User: How does a nanobody grip a site made mostly of loops, where exposed backbone and charged side chains lie beside a few aromatic rings? The target is a YbhB/YbcL family Raf kinase inhibitor-like protein from the Terrabacteria group.

Target: MRTRLLAFRWSLTYLALAVVAGSLGCATAGTSPTVPLAAVRIQLTSPAFTTSGTLPTEYTCDGPDRSPPLSWSEPPPGTAAFVLLVEDPDAPGGIFTHWLLYDLPAATRSLPPAVPPDETLQSGARQGRNDFGTVGYRGPCPPPGRPHRYVFRLYALDRPTGLPPGAQRNEILRALEGHILAIGELVGTYGREPVR

Starting nanobody: DVQLVESGGGLVQPGGSLRLSCAASGDISSFVYIGWYRQAPGKQRELVATIKGPDFIDYADSVKGRFTISRDNAKNTVYLQMNSLRPEDTAVYYCNALKKRPGGKGTEYWGQGTLVTVSS

Predicted complex (target, then binder):
């Protein structure tokens, strides 16, 4: 076995990205080759940290691993659901997934801190399994040393994914293909003190 | 408190192999991560390999393809199989783990280290 048990996960980072279909010979070229990311943007923010700012420890493994509060701007007309993914792209083993939250209702504009780690939330939204093997949010926990980036990415969709609770990253990414109306991004950082 | 005890270090010729073991005094399946750091003389301690969660494995670029981390949850032991050893692999190797309770702060644990010497 290679050092990456889930190496295929990396190839799904930007399912909505335009792919140069003519040179690829890809079997999926007819499904959703282009949803232009630049067409519509949502402003995704947090009262707890600014973009490129350090996440407070209460949202990390050095604290209680609470999810941070989030807010976003009005999505485009036709938005039926949201998906939120939180990922560490800087892990040496590939993208590490911290939060898979999907099928948030179309009226949703914010999340409180400390979203419970339930497979189904009271709103009807559902949570998948993060790469710690648990449902819901688990915070930044980079090895001691260099800080990592933690990318909060919100997708506005023209229909819910319809996936059952506990879905994995690859299932969610496949469900996004061809359905993304807008994307918002918020990037935080976190580092743990180097060992002397 | 968790204790981590390394073993398996020693003197080996270049191209040789060693297997390090890290025995934990607690259930390693509950750790946020467990793995190995090393510190060569005059250098900072650096990551070698970790297992985070159930099966997410990181390797330092310098050891990819030569070292393999694995664990045996029933024995509460983590292994580092080191193949194709080079003189630059000479270091004290430390077992490292993070344990946390739900809702609580994580506590980081370190072993005492085991010396690996690769003679040129």
């Amino acid at each position: 076995m290679r050092t990456r048990l889930l190496a295929f996960r990396w190839s799904l980072t930007y399912l909505a990205l335009a792919v140069v279909a003519g040179s690829l010979g890809c079997a999926t070229a007819g499904t959703s080759p282009t949803v232009p990311l630049a067409a519509v943007r949502i402003q995704l923010t947090s009262p707890a940290f600014t973009t490129s700012g350090t996440l407070p420890t209460e949202y990390t493994c050095d604290g209680p691993d609470r999810s941070p509060p989030l807010s976003w701007s009005e999505p485009p007309p036709g938005t039926a659901a949201f998906v939120l993914l939180v990922e560490d792209p800087d892990a040496p083993g590939g993208i590490f997934t911290h939060w898979l939250l999907y099928d948030l209702p179309a009226a949703t504009r914010s999340l409180p801190p400390a979203v419970p780690p339930d497979e189904t939330l009271q709103s009807g939204a559902r949570q998948g399994r993060n790469d710690f093997g648990t449902v819901g949010y688990r915070g930044p926990c980079p090895p001691p040393g260099r800080p990592h980036r933690y990318v909060f990415r919100l997708y506005a969709l023209d229909r819910p994914t319809g996936l059952p609770p506990g879905a994995q990253r690859n299932e969610i990414l496949r469900a996004l293909e061809g359905h993304i109306l807008a994307i918002g991004e918020l990037v935080g950082t976190y580092g743990r003190e180097p060992v002397r | 408190d968790v204790q981590l005890v390394e073993s398996g270090g020693g003197l080996v010729q270049p191209g040789g192999s060693l297997r390090l073991s890290c025995a934990a005094s607690g259930d390693i399946s509950s750790f946020v991560y467990i793995g190995w750091y090393r510190q060569a003389p005059g250098k900072q301690r650096e990551l070698v390999a970790t297992i985070k969660g159930p099966d997410f494995i990181d390797y330092a670029d310098s050891v990819k393809g030569r070292f393999t981390i694995s664990r045996d949850n029933a024995k509460n032991t983590v292994y580092l199989q080191m193949n194709s050893l080079r003189p630059e692999d000479t270091a004290v190797y430390y077992c490292n783990a993070l344990k946390k309770r739900p809702g609580g702060k994580g506590t980081e644990y370190w072993g005492q280290g085991t010396l690996v010497t690769v003679s040129s």

Reply: It has to cover nonpolar surface while finding partners for the polar groups it shields from water. All structures and binding outcomes here are computed, not measured. Numbering runs sequentially along each chain, without an antibody scheme.

User: Does the binder mutation pair F56W/G104S strengthen or weaken the complex?

Reply: It is predicted to strengthen it, and both mutations carry forward. In CDR2, the larger W56 ring still covers target G93, G94 and F96, trading A91 and I95 for D131. CDR3 position 104 only grazes target G63 and P64 either way. Tryptophan seems the likelier contributor, but this variant cannot separate the two.

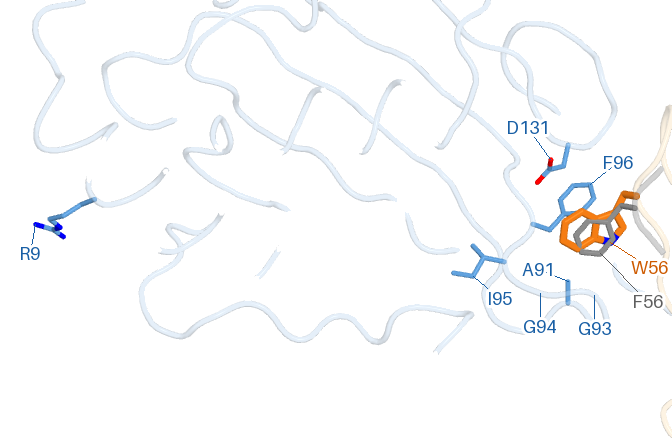
F56W near target G93, G94, F96 and D131, with the old side chain gray, the new one orange and target residues blue. Dashes in these pictures mark polar contacts in a single prediction; the discussion ignores those that don't recur across predictions.

User: Can you tell me whether K52Y improves or worsens binding against the best design so far?

Reply: It worsens predicted binding greatly. In CDR2, K52 rests on target F96 and hydrogen-bonds to the C141 backbone. Tyrosine keeps both and adds target F132 and P143, though binder K64 and K100 lose backbone bonds elsewhere. The contacts do not readily explain so large a drop.

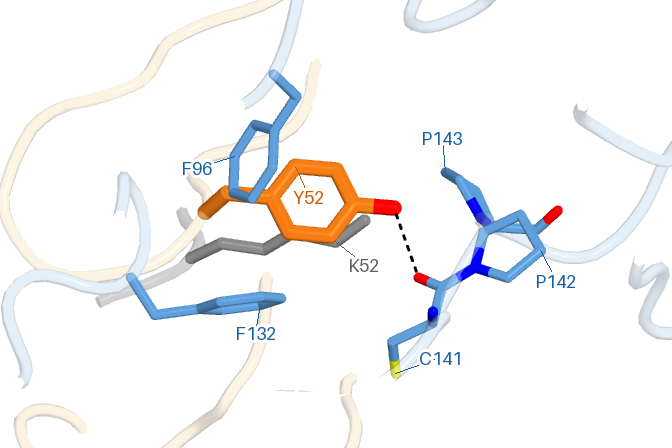
K52Y beside target F96, F132, C141 and P143.

User: Is Y33K bad news for binding?

Reply: Yes, predicted binding suffers badly. Y33 in CDR1 lies against target C141 and hydrogen-bonds to R192. The variant has no reliable placement, but lysine plausibly removes ring packing and brings positive charge near that arginine.

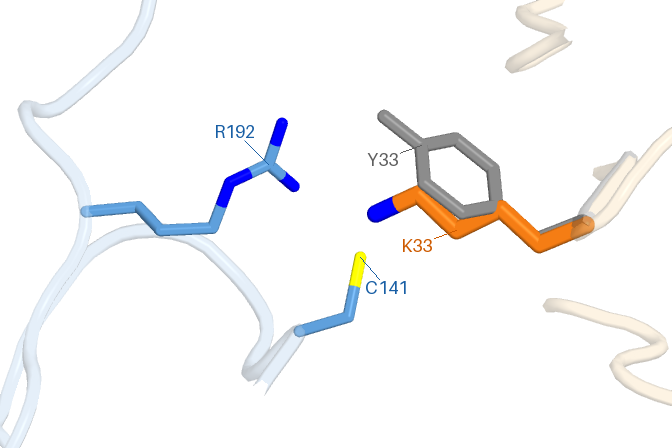
Y33K laid onto the earlier design's pose, with target C141 and R192.

User: Does K100L cost us anything?

Reply: Yes, much of the predicted binding is lost. K100 in CDR3 hydrogen-bonds to the backbone of target C61 and G63 and forms a salt bridge with D65. Leucine can do neither, a likely cause, although its own contacts are uncertain.

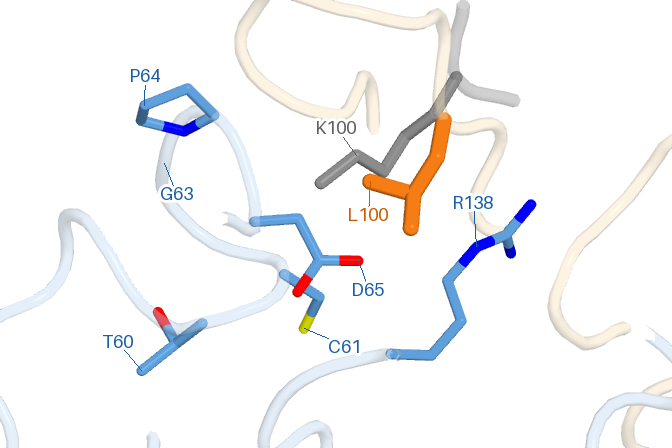
K100L near target C61, G63 and D65.

User: Does D58S strengthen or weaken the complex?

Reply: It weakens the modelled complex. Serine at this CDR2 position still touches target P92 but loses aspartate's hydrogen bond to the G93 backbone, perhaps because it is too short. Binder K64 also loses its bond to target P92.

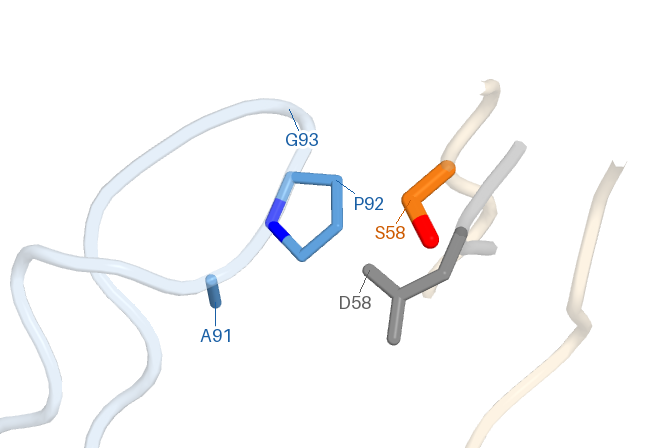
D58S beside target A91, P92 and G93.

User: Does K52I improve or worsen binding?

Reply: It improves predicted binding greatly, making this the best design so far. Isoleucine gives up lysine's bond to the target C141 backbone and sits against F132 as well as F96. A compact hydrocarbon probably suits these rings better than charged lysine or bulky tyrosine.

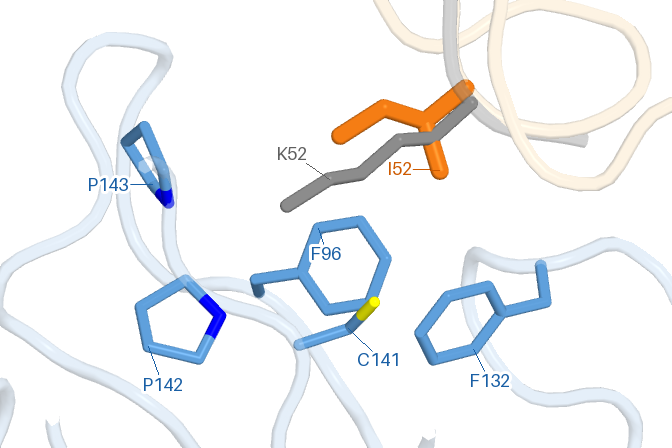
K52I with target F96, F132 and C141.

User: Is K100E bad news on that design?

Reply: Yes, computed binding suffers heavily. Glutamate pairs with target R138, but lysine's links to target C61, G63 and D65 disappear. Negative charge likely sits poorly beside an aspartate and backbone carbonyls.

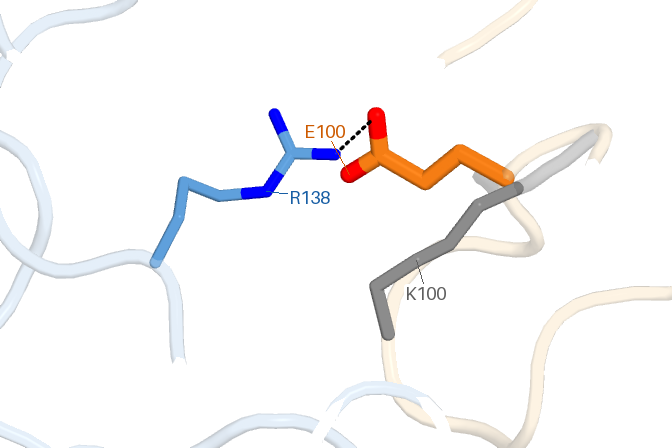
K100E and target R138, with the old binder laid onto the new pose.

User: Does I52D/G106D cost us any binding?

Reply: Yes, the predicted loss is large, and no dependable structure emerges. I52D puts charge where isoleucine met target F96 and F132, while G106D adds a side chain where CDR3 skimmed target C61. Either could be responsible.

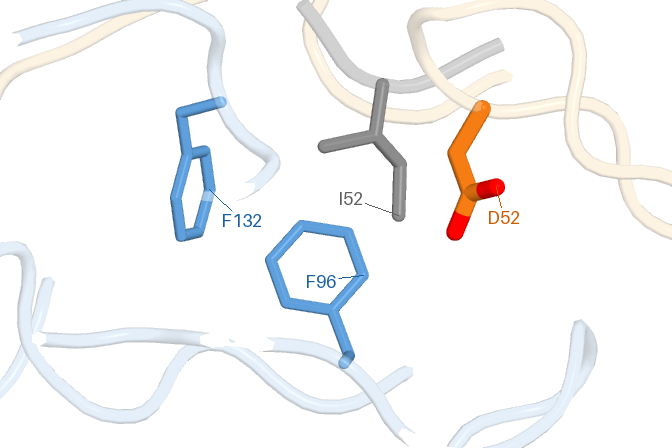
I52D beside target F96 and F132.

User: Does I52L/K100T strengthen or weaken the complex?

Reply: It is expected to weaken it sharply, leaving the pose uncertain. Leucine changes the shape offered to target F96 and F132, and threonine lacks lysine's reach and charge toward target D65. Losing K100 could suffice, so leucine cannot be judged separately.

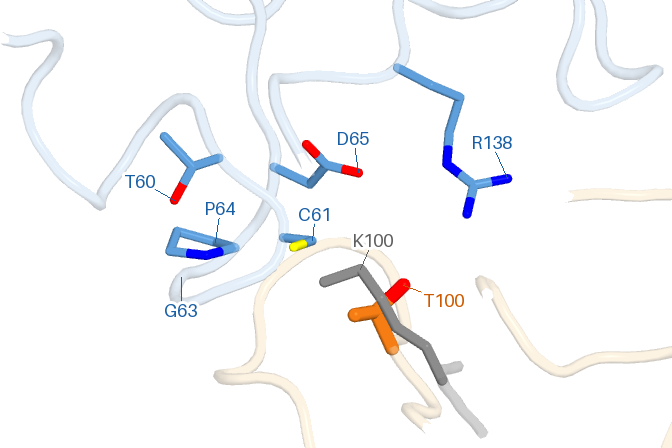
K100T near target C61, G63 and D65.

User: Can you tell me whether the reversal W56F improves or worsens binding?

Reply: It worsens predicted binding considerably. Phenylalanine retains target G93, I95, F96 and D131 but swaps G94 for A91, and binder K100 loses its bond to target C61. With binder S104 unchanged, this isolates a preference for tryptophan, whose broader ring may cover the glycine-rich loop better.

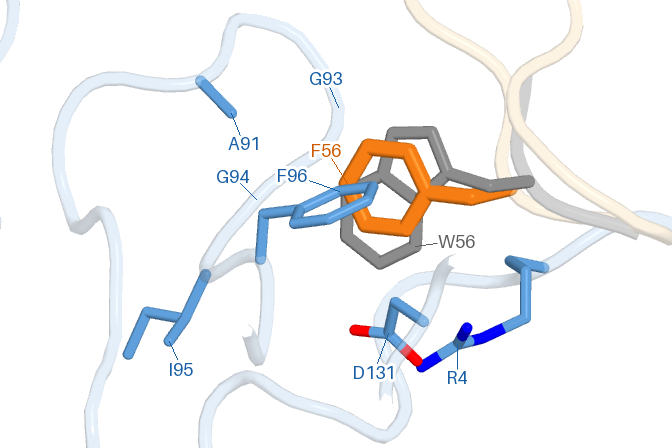
W56F among target A91, G93, G94, I95, F96 and D131.

User: Is D58Y/K100R bad news?

Reply: Yes, modelled binding falls steeply, with no trustworthy pose. Tyrosine replaces the carboxylate that bonded to target G93. Arginine keeps the charge facing target D65 but alters the hydrogen-bond geometry. Their effects cannot be told apart.

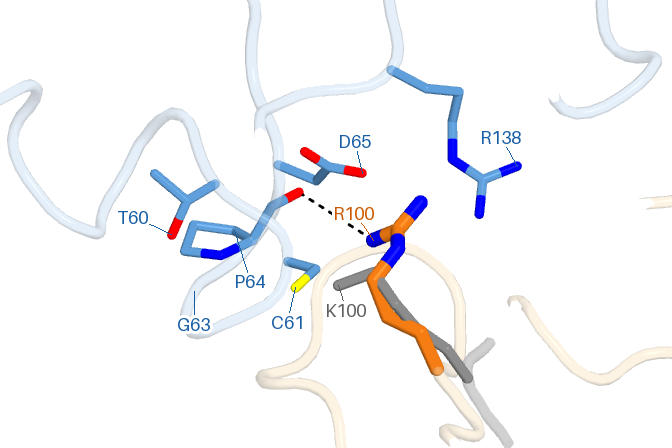
K100R near target C61, G63 and D65.

User: Does Y59A/K100I cost us anything?

Reply: Yes, a great deal of predicted binding. Y59 in CDR2 only brushed target P92, and alanine makes no lasting contact. The nanobody docks differently, with I100 against target Y155, I180 and I183, possibly because lysine's polar anchor is gone.

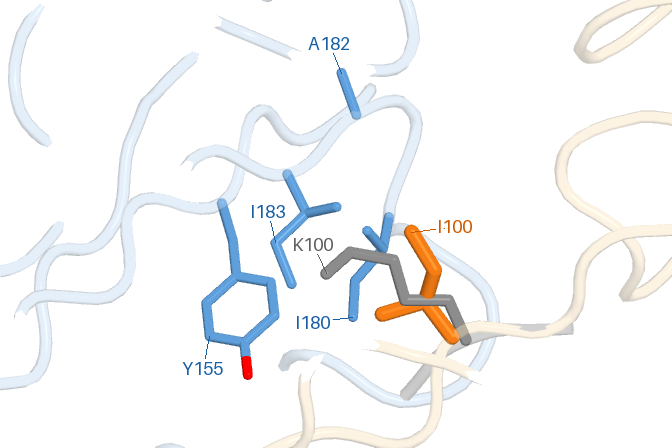
K100I with target Y155, I180 and I183, the old binder laid onto the new pose.

User: Does Y33F/P54T strengthen or weaken the complex?

Reply: It greatly weakens the computed complex. F33 still meets target C141 but has no hydroxyl for R192. In CDR2, T54 exchanges proline's contact with target G133 for a backbone-to-backbone hydrogen bond with F132. The missing hydroxyl may matter, as may proline's lost rigidity.

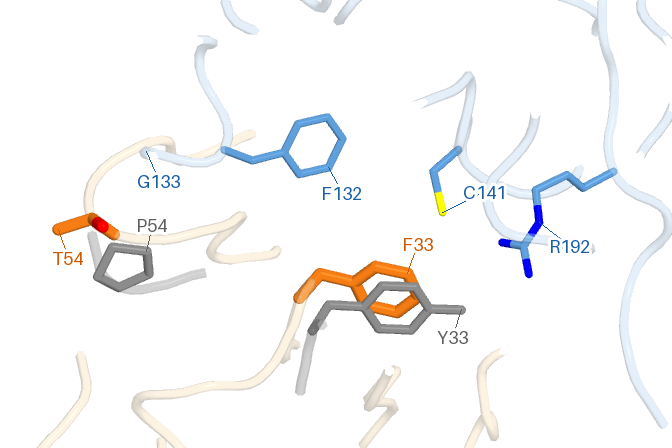
P54T and Y33F with target F132, G133, C141 and R192.

User: Does V32S/K105Y improve or worsen binding?

Reply: It worsens predicted binding severely, and the new contacts are unclear. Serine removes the nonpolar CDR1 side chain that leaned on target F132, while K105 in CDR3 hardly reached target D62 and G63. Lost packing is a plausible cause, but the added tyrosine could contribute.

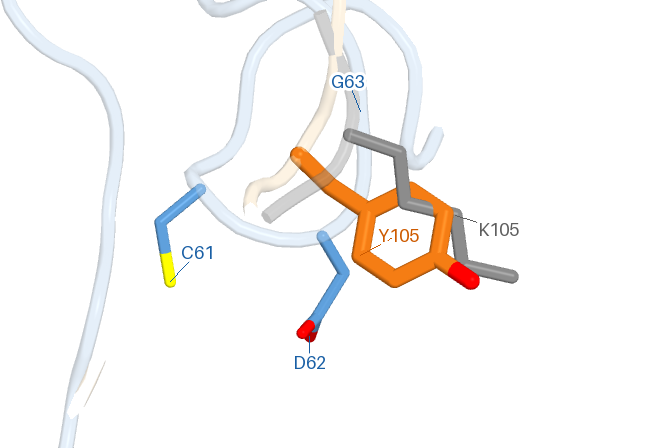
K105Y laid onto the earlier design's pose, with target C61, D62 and G63.

User: Is Y33I bad news for binding?

Reply: Yes, expected binding drops sharply, without a credible pose. Isoleucine offers neither tyrosine's flat ring to target C141 nor its hydroxyl to R192, suggesting that hydrophobicity alone is insufficient here.

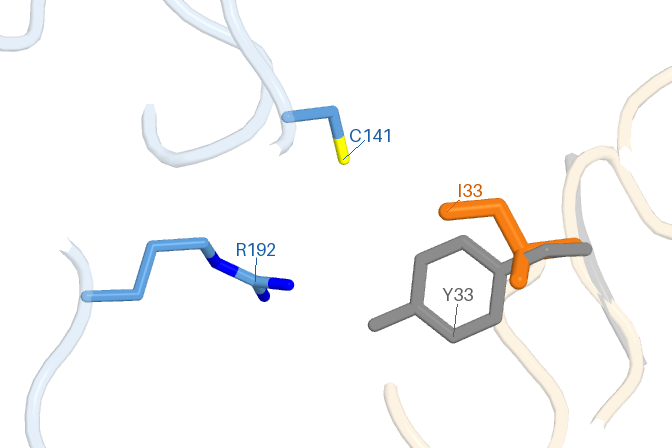
Y33I laid onto the earlier design's pose, with target C141 and R192.

User: Which design is best overall, and what does this target want?

Reply: The F56W/G104S/K52I design is predicted to bind far better than the start, with a confidently modelled interface.

Final nanobody: DVQLVESGGGLVQPGGSLRLSCAASGDISSFVYIGWYRQAPGKQRELVATIIGPDWIDYADSVKGRFTISRDNAKNTVYLQMNSLRPEDTAVYYCNALKKRPGSKGTEYWGQGTLVTVSS

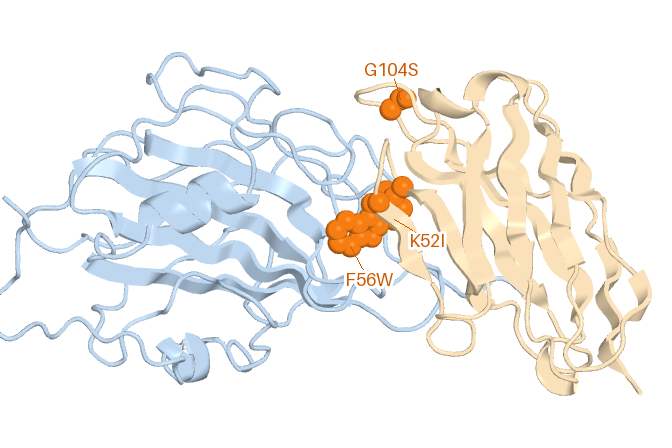
The whole final complex, target pale blue and binder pale orange, with the side chains changed by K52I, F56W and G104S as orange spheres.

The predictions favor compact, nonpolar I52 against target F96 and F132, and broad W56 across the target's G93 to F96 stretch. They also favor specific polar partners: Y33 for target R192, D58 for the target G93 backbone, and K100 for target D65 and nearby backbone. Binder E108 pairs with target R192, and framework Y37, R45, L47 and W110 add packing, though no variant tests these.

They argue against lysine or tyrosine at binder position 52, a smaller ring at 56, serine at 58, and giving up tyrosine at 33 or lysine at 100. Hydrocarbon is favored where the target presents rings, provided the surrounding hydrogen bonds and charge pairs largely survive.